# Fitting a minibinder to a Paenibacillus N-acetyltransferase

How do you cover a greasy patch that has charges at its edges? This site on a Paenibacillus N-acetyltransferase presents a helix bearing leucines, a phenylalanine and arginines, beside a strand with acidic side chains. A binder has to bury the hydrocarbon without stranding polar groups away from water.

Target sequence: MSDLNTVYIETERLVVRSFGEQDFEQFKRLLDLYGGWQRQKPKAKEFFDWHLSNYEKMDIITGTICLGVFEKETGEILGQVAAQEHDDLHEPEFGYGILPYAREKGYAKEAAKGTLGWIQEKYDIPYIIGTAAINNIPSQKVLEYCGFQLVDEQNLLIHMMNERHDFKYYRYYFHPLCLLYAFSLLHKNRRHPHEKARNFPSLRQSAGGCFFPNKIYND

Starting minibinder: SDPEDAYRRLALSLSRAVISLMRKSGGLFDASRIAEAQAMLDIATETMDDDDIDALGDAIQELLDSN

Structure prediction before any mutation:
């Protein structure tokens, strides 16, 4: 067990961890977070097995890591957190969703803070993004509580629905030096726009997308 | 949709994050100057005016350079 790529994050009330084969029944409960689109054919087991396979590489830059959020005392699944490359923006994106029965108890905030701490320890990346639909105030508040900074609004395609929606685009900066460099370079570029090129990552990259439940629905 | 407004919001977001970092630095930065930068941030956020955003950035950069 300790030789496998597993994740175990403990918070005050939660265990945020990688799934194992024994978790399939509880994983199926997360399908409620995806609404009606998950009704397609035998996707639940295939989807679950795909998530398990992603633990072999633990790659959040160009892959996907999904973790279950479990209540510590009962072992019941409350939701999920995930990190993955955004399909259209091609930046690492943090996402989460809490099952309806478990909402309004601060679980999203607690799980997100614990998971961001784990990402900071395990990965050497300058930032991770979060997106929330402009009408999804609870998700916006979770991101802001966790220290994400609002950067922009973006019109993004929700590939599952084939619909474009307006999202707030946030960044979480993991390292103070990365933040200070980004600030100083942007400020110099603003003061001397004809003399300098921008030296920090673009807000846009390319197409393709994976849907996080927290982007459309209230928490 | 407006690229110039997106760029302004990015500048404000970074300024806000740096002010927060300075506030958490255990008194390394002068508290009265941090308070002044915060007031400038509030104004620039309301106006979305390039002059206000740049004045804020200048104030923050001066604080960083003085340390």
């Amino acid at each position: 067990m300790s030789d496998l790529n597993t994740v175990y994050i403990e918070t005050e009330r939660l265990v945020v961890r990688s799934f194992g084969e024994q978790d399939f029944e509880q994983f199926k409960r997360l399908l409620d977070l995806y609404g009606g689109w998950q009704r397609q054919k035998p996707k639940a087991k295939e989807f679950f097995d795909w998530h398990l396979s992603n633990y072999e590489k633990m790659d959040i830059i160009t892959g996907t890591i999904c973790l279950g959020v479990f209540e510590k005392e009962t072992g019941e699944i409350l939701g999920q957190v995930a990190a993955q490359e955004h399909d259209d923006l091609h930046e690492p994106e943090f996402g989460y969703g809490i099952l309806p029965y478990a909402r309004e108890k601060g679980y999203a905030k607690e799980a997100a803070k614990g998971t961001l701490g784990w990402i900071q320890e395990k990965y050497d990346i300058p930032y991770i993004i979060g997106t929330a639909a402009i009408n999804n105030i609870p998700s916006q508040k979770v991101l802001e509580y966790c220290g994400f900074q609002l950067v922009d609004e973006q019109n993004l395609l929700i590939h599952m629905m084939n619909e474009r929606h307006d999202f707030k685009y946030y960044r979480y900066y993991f390292h103070p030096l990365c933040l200070l460099y980004a600030f100083s370079l942007l400020h110099k570029n603003r003061r001397h726009p004809h003399e300098k090129a921008r030296n920090f990552p673009s807000l846009r990259q390319s197409a393709g997308g994976c849907f996080f439940p927290n982007k459309i629905y209230n928490d | 949709s407006d690229p110039e407004d997106a760029y302004r919001r990015l500048a404000l977001s970074l300024s806000r994050a740096v002010i927060s970092l300075m506030r958490k630095s255990g008194g390394l930065f002068d508290a009265s100057r941090i308070a002044e930068a915060q007031a400038m941030l509030d104004i620039a956020t309301e106006t979305m005016d390039d002059d206000d955003i740049d004045a804020l950035g200048d104030a923050i950069q001066e604080l960083l350079d003085s340390n």

All structures and outcomes here are computed predictions, untested by experiment. Each trial makes substitutions in the best design so far, the parent, and is compared with it. Positions up to 67 are the binder's; higher numbers are the target's.

## The strand edge and the helical face

Are A17→Q, I43→R and L64→I likely to hurt the interaction? A17, in helix 1, rests against Q149 and L179. I43, in helix 2, has no lasting target contact, and L64, in helix 3, covers L180 and F183.

Prediction: No, they should help greatly, and this becomes the parent. Q17 adds a hydrogen bond to the L150 backbone, and S13 gains one to the V151 backbone. I64 keeps leucine's partners, while R43 stays off the target. Better pairing with the strand may explain the gain, but no single substitution can be credited.

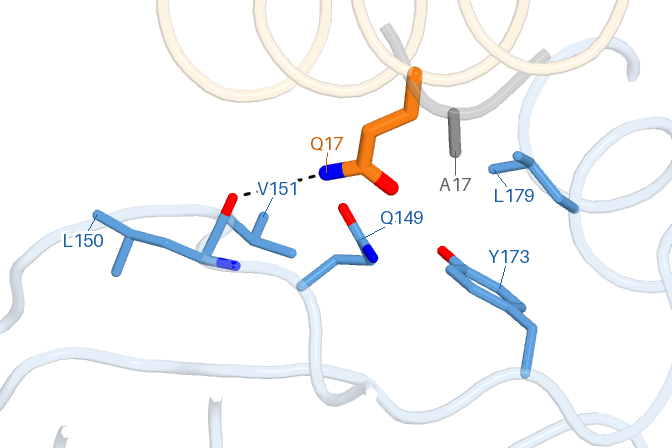
A17→Q near Q149, L150 and L179, with the old side chain gray, the new one orange and target residues blue. The close-ups each come from a single predicted structure, whose polar contacts are dashed; the discussion ignores those that don't recur across predictions.

Is the combination Y7→T, D58→Y and I60→W beneficial, detrimental or neutral? Y7 lies against L186 and R190, D58 hydrogen-bonds to H187 and pairs with R191, and I60 touches F183.

Prediction: Strongly detrimental. No reliable binding arrangement emerges. Losing D58's charge or crowding F183 could each contribute.

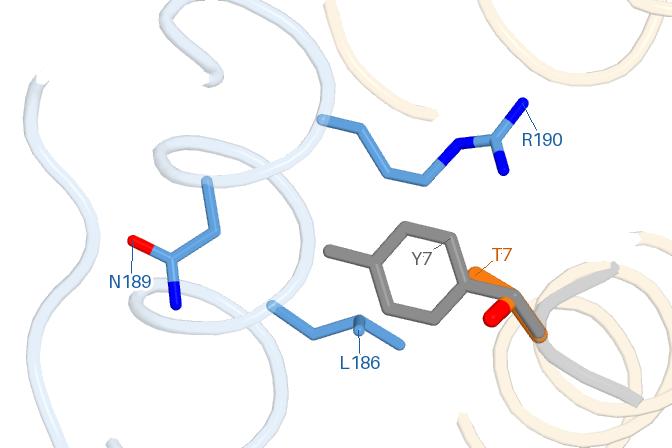
Y7→T, overlaid on the parent's pose, near L186 and R190.

## Around D152, L186 and R190

Does R9→E affect binding? R9, in helix 1, forms a salt bridge with D152.

Prediction: It seems to: binding weakens sharply. E9 holds no stable contact, probably because an attraction has become a repulsion between acids.

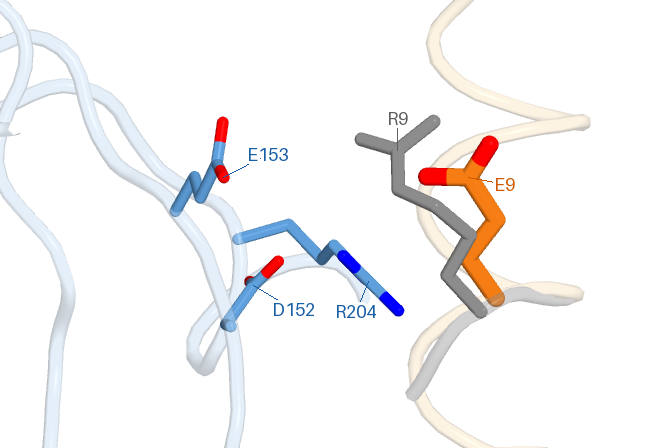
R9→E near D152 and E153.

Are Y7→N, S20→Q and M48→G deleterious together? Y7 touches L186 and R190; neither S20 nor the loop residue M48 engages the target consistently.

Prediction: Yes, deleterious. N7 hydrogen-bonds to R190, but Q17 loses its bond to L150. Q20 and G48 remain uninvolved, and the contacts cannot assign blame.

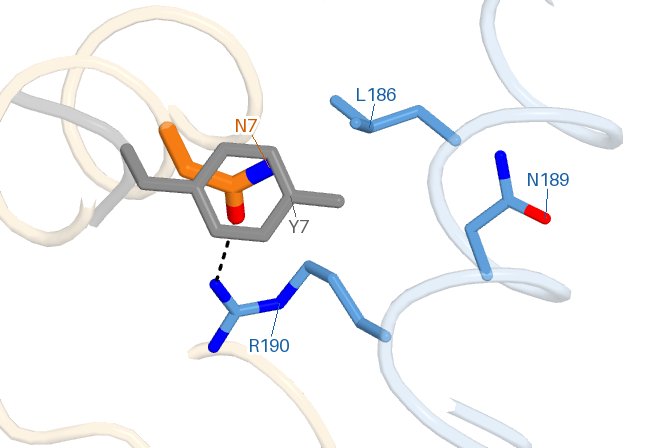
Y7→N near L186, N189 and R190.

What is the expected effect of L10→F, L14→F and I60→F? L10 meets L186, L14 meets F183 and L186, and I60 meets F183.

Prediction: Much weaker binding, with no convincing placement of the binder. The added rings may be too bulky for this closely packed face.

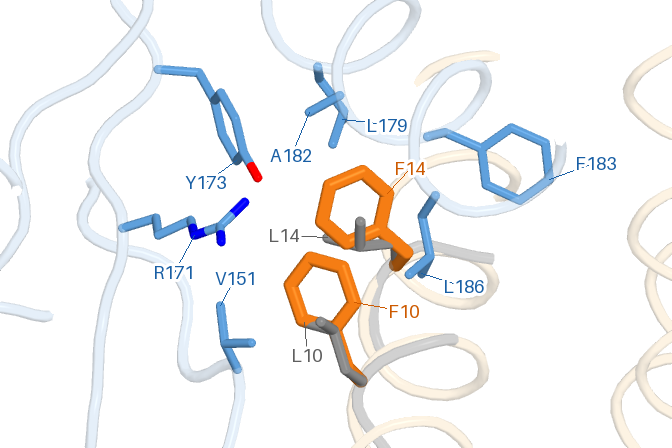
L10→F and L14→F, overlaid on the parent's pose, near Y173, F183 and L186.

Is Y7→E likely to hurt, given that the tyrosine leans on L186 and R190?

Prediction: Yes, it likely hurts. E7 keeps both neighbors and forms a salt bridge with R190, but S13 and Q17 lose their bonds to the strand backbone. Helix 1 may shift to accommodate the new pair.

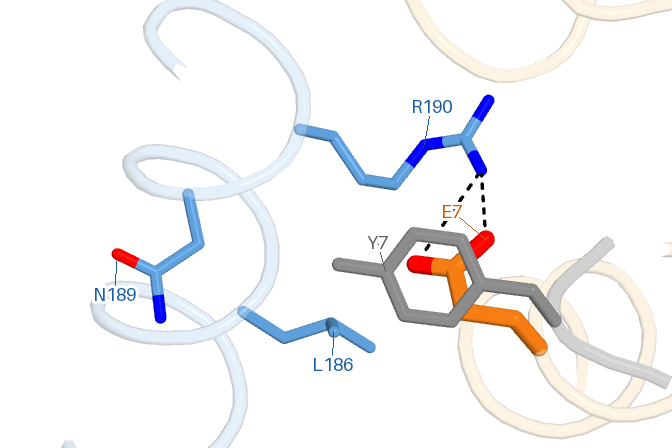
Y7→E near L186 and R190.

Which label fits R9→M, at the arginine paired with D152: beneficial, detrimental or neutral?

Prediction: Detrimental. M9 only grazes D152, and Q17 leaves Q149. A long side chain without the charge appears insufficient.

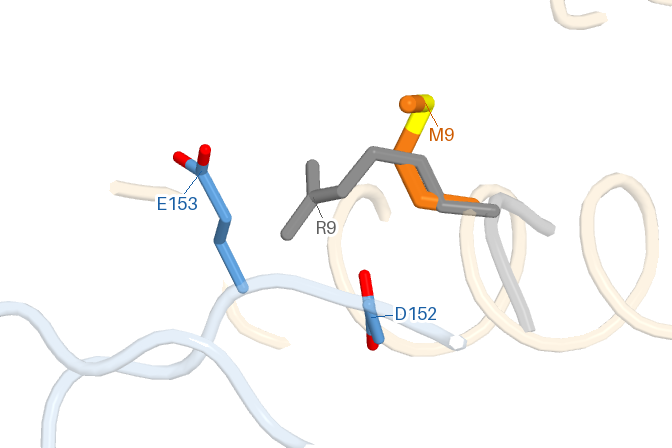
R9→M near D152 and E153.

Does Y7→N alone, replacing the ring against L186 and R190, affect binding?

Prediction: It seems to: binding improves, and this is the new parent. N7 hydrogen-bonds to R190, though Q17 loses touch with Q149. A short, neutral amide may satisfy the arginine with less disturbance than glutamate. The earlier setback with N7 therefore probably comes from S20→Q, M48→G or both.

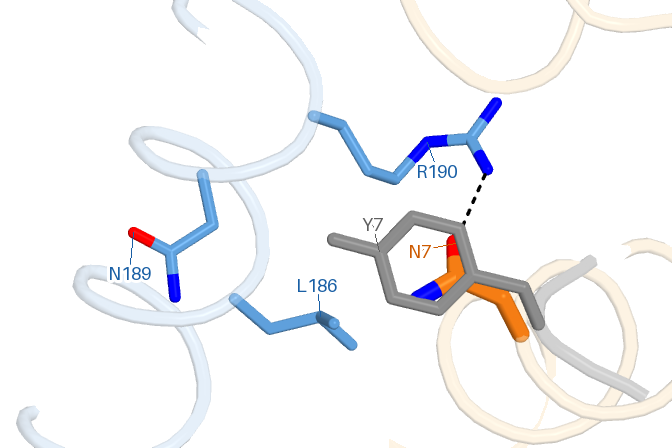
Y7→N on its own, near L186, N189 and R190.

Are N7→V, L14→M and Q17→M deleterious? N7 bonds to R190, L14 sits against F183 and L186, and Q17 touches L179.

Prediction: Yes, the set is deleterious. V7 hardly reaches R190. M14 trades L186 for Y173, L179 and A182, and M17 adds Q149 and V151. R16 also bonds to the L150 backbone, and D54 pairs with R191. Broader contact does not ensure a better fit; losing N7's hydrogen bond may be part of the cost.

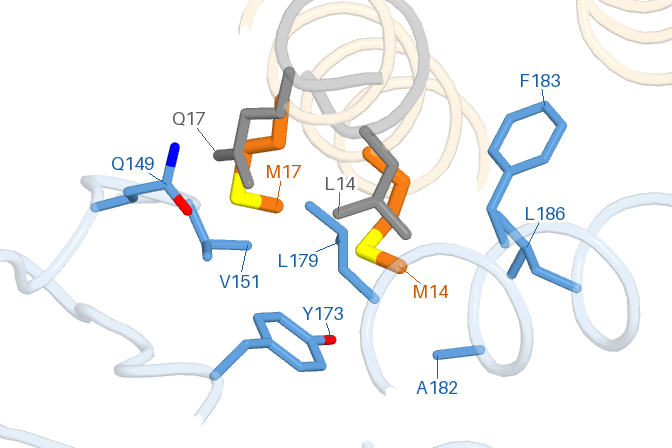
L14→M and Q17→M near Q149, V151, L179 and F183.

What should we expect from R9→N, at the salt bridge to D152?

Prediction: Diminished binding. N9 still touches D152 but cannot form an ion pair. Alongside the glutamate and methionine results, this suggests that positive charge matters here.

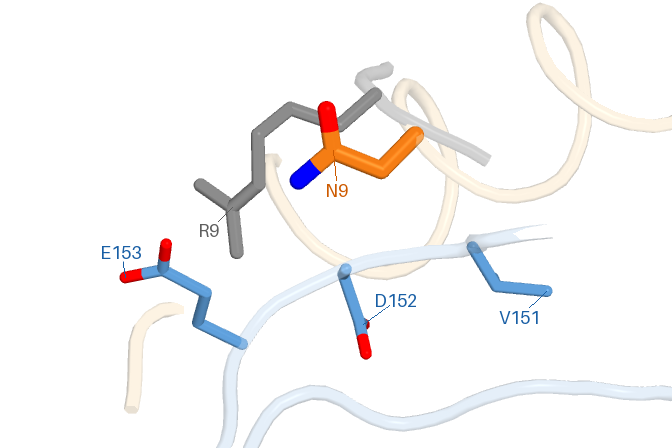
R9→N near V151, D152 and E153.

Would L10→Y, at the leucine resting on L186, harm the interaction?

Prediction: Yes, it likely hurts badly. Y10 keeps L186 and reaches V151, but R9 loses D152 and S13 loses its bond to V151. The larger ring may pry this part of helix 1 away from the strand.

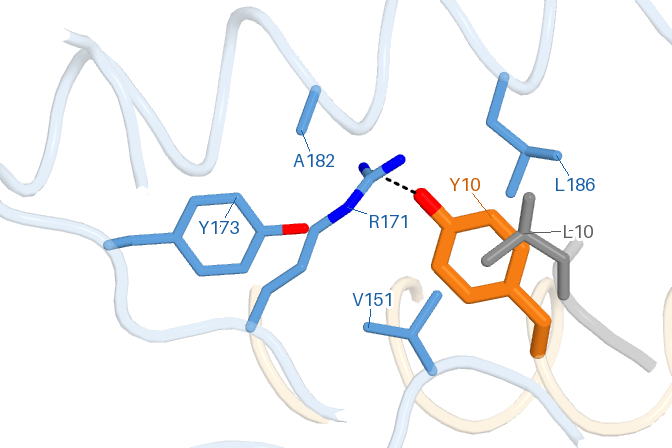
L10→Y near V151, Y173 and L186.

## Around L179, L180 and F183

Is I64→S beneficial, detrimental or neutral? I64 covers L180 and F183.

Prediction: Detrimental. S64 merely brushes L180. A small polar side chain probably leaves this greasy surface poorly covered.

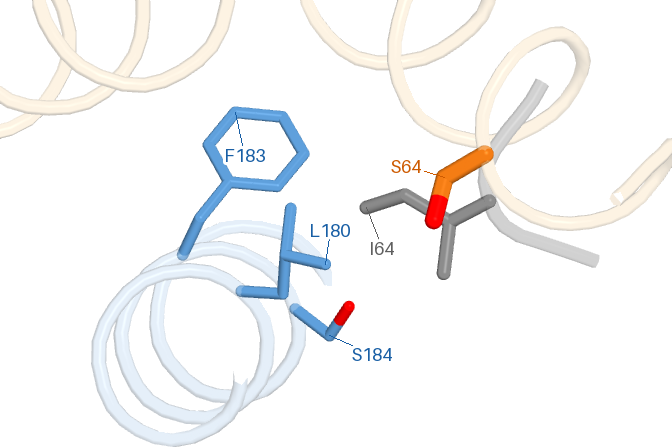
I64→S near L180 and F183.

Do V18→F, D50→T and I53→V affect binding? V18 nestles among L179, L180 and F183. In helix 3, D50 pairs with R190 and I53 lies against it.

Prediction: They seem to: binding weakens greatly, and no dependable complex forms. Crowding at position 18 and reduced support for R190 are both plausible causes.

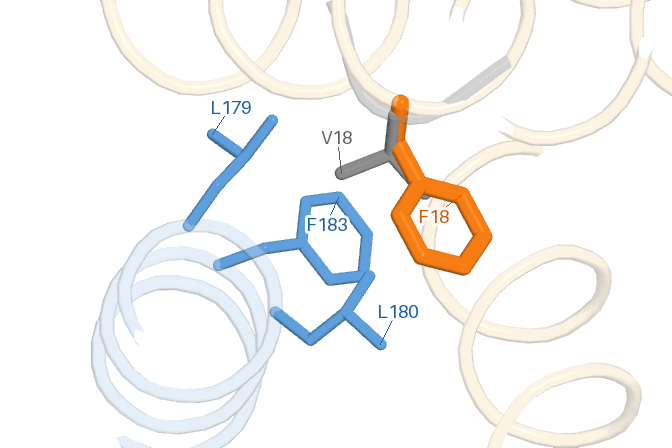
V18→F, overlaid on the parent's pose, near L179, L180 and F183.

Is S15→F deleterious? S15, in helix 1, makes only glancing contact with F183.

Prediction: Yes, severely. F15 does settle against F183, but L10 loses L186, I64 loses L180, and S13 loses its bond to V151. The ring seems to gain its contact by displacing both helices.

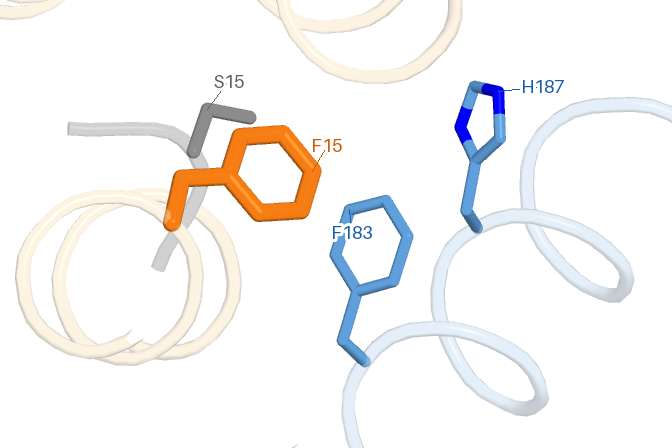
S15→F near F183 and H187.

What is the expected effect of S15→F with I53→D and G57→L? S15 skims F183, I53 rests on R190, and G57 lightly touches F183 and H187.

Prediction: Greatly diminished binding, with no trustworthy pose. F15 is costly even alone, so the effects of D53 and L57 remain unresolved.

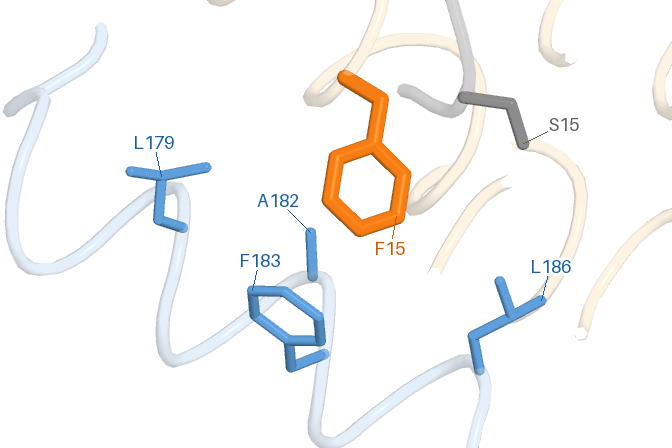
S15→F, overlaid on the parent's pose, near L179, F183 and L186.

Are N7→E, Q17→A and I64→L likely to hurt? N7 bonds to R190, Q17 touches L179, and I64 covers L180 and F183.

Prediction: Yes, considerably. E7 touches L186 and pairs with R190, while A17 and L64 keep the same neighbors. S13's backbone partner switches from V151 to L150, as in the starting design. Undoing part of the first trial may matter, but so may the glutamate.

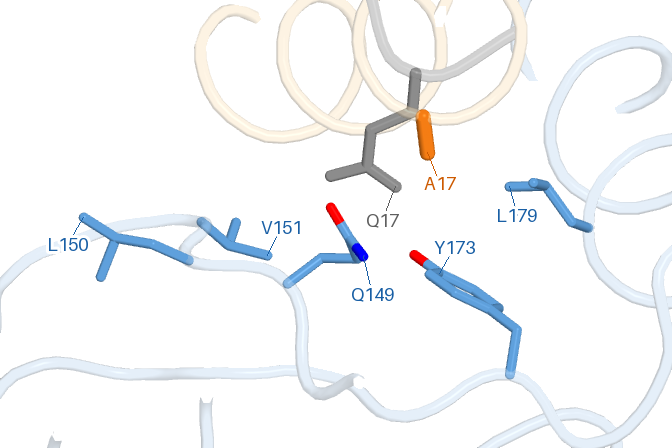
Q17→A near Q149, L150 and L179.

## The whole interface

The best design carries Y7→N, A17→Q, I43→R and L64→I, and is predicted to bind far better than the start, with a confidently modelled interface.

Final sequence: SDPEDANRRLALSLSRQVISLMRKSGGLFDASRIAEAQAMLDRATETMDDDDIDALGDAIQELIDSN

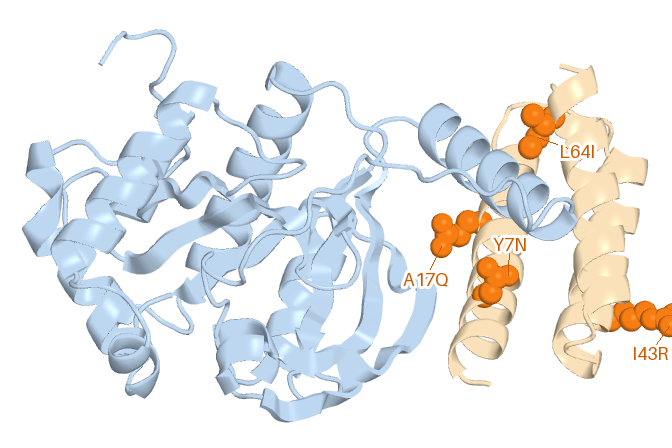
The final complex, with the target pale blue, the binder pale orange and side chains that differ from the start as orange spheres.

The predictions favor aliphatic side chains at L10, L14, V18, L21, I60 and I64, covering the target's P176, L179, L180, F183 and L186. Position 15 does better with serine than with phenylalanine.

Along the strand, they favor a positive R9 facing D152 and an S13 that hydrogen-bonds to the V151 backbone. Q17 belongs to the best design, although its bond to L150 does not persist and its own contribution is never isolated.

At the basic edge, neutral N7 is preferred to tyrosine or glutamate beside R190. Helix 3 supplies the acids: D50 and D54 pair with R190, and D58 engages H187 and R191. I53 rests on R190, and Q61 bonds to S184.

The predictions argue against removing the positive charge at position 9, putting a small polar residue at 64, or forcing aromatic rings into the hydrophobic face, where a new contact can come at the expense of established ones.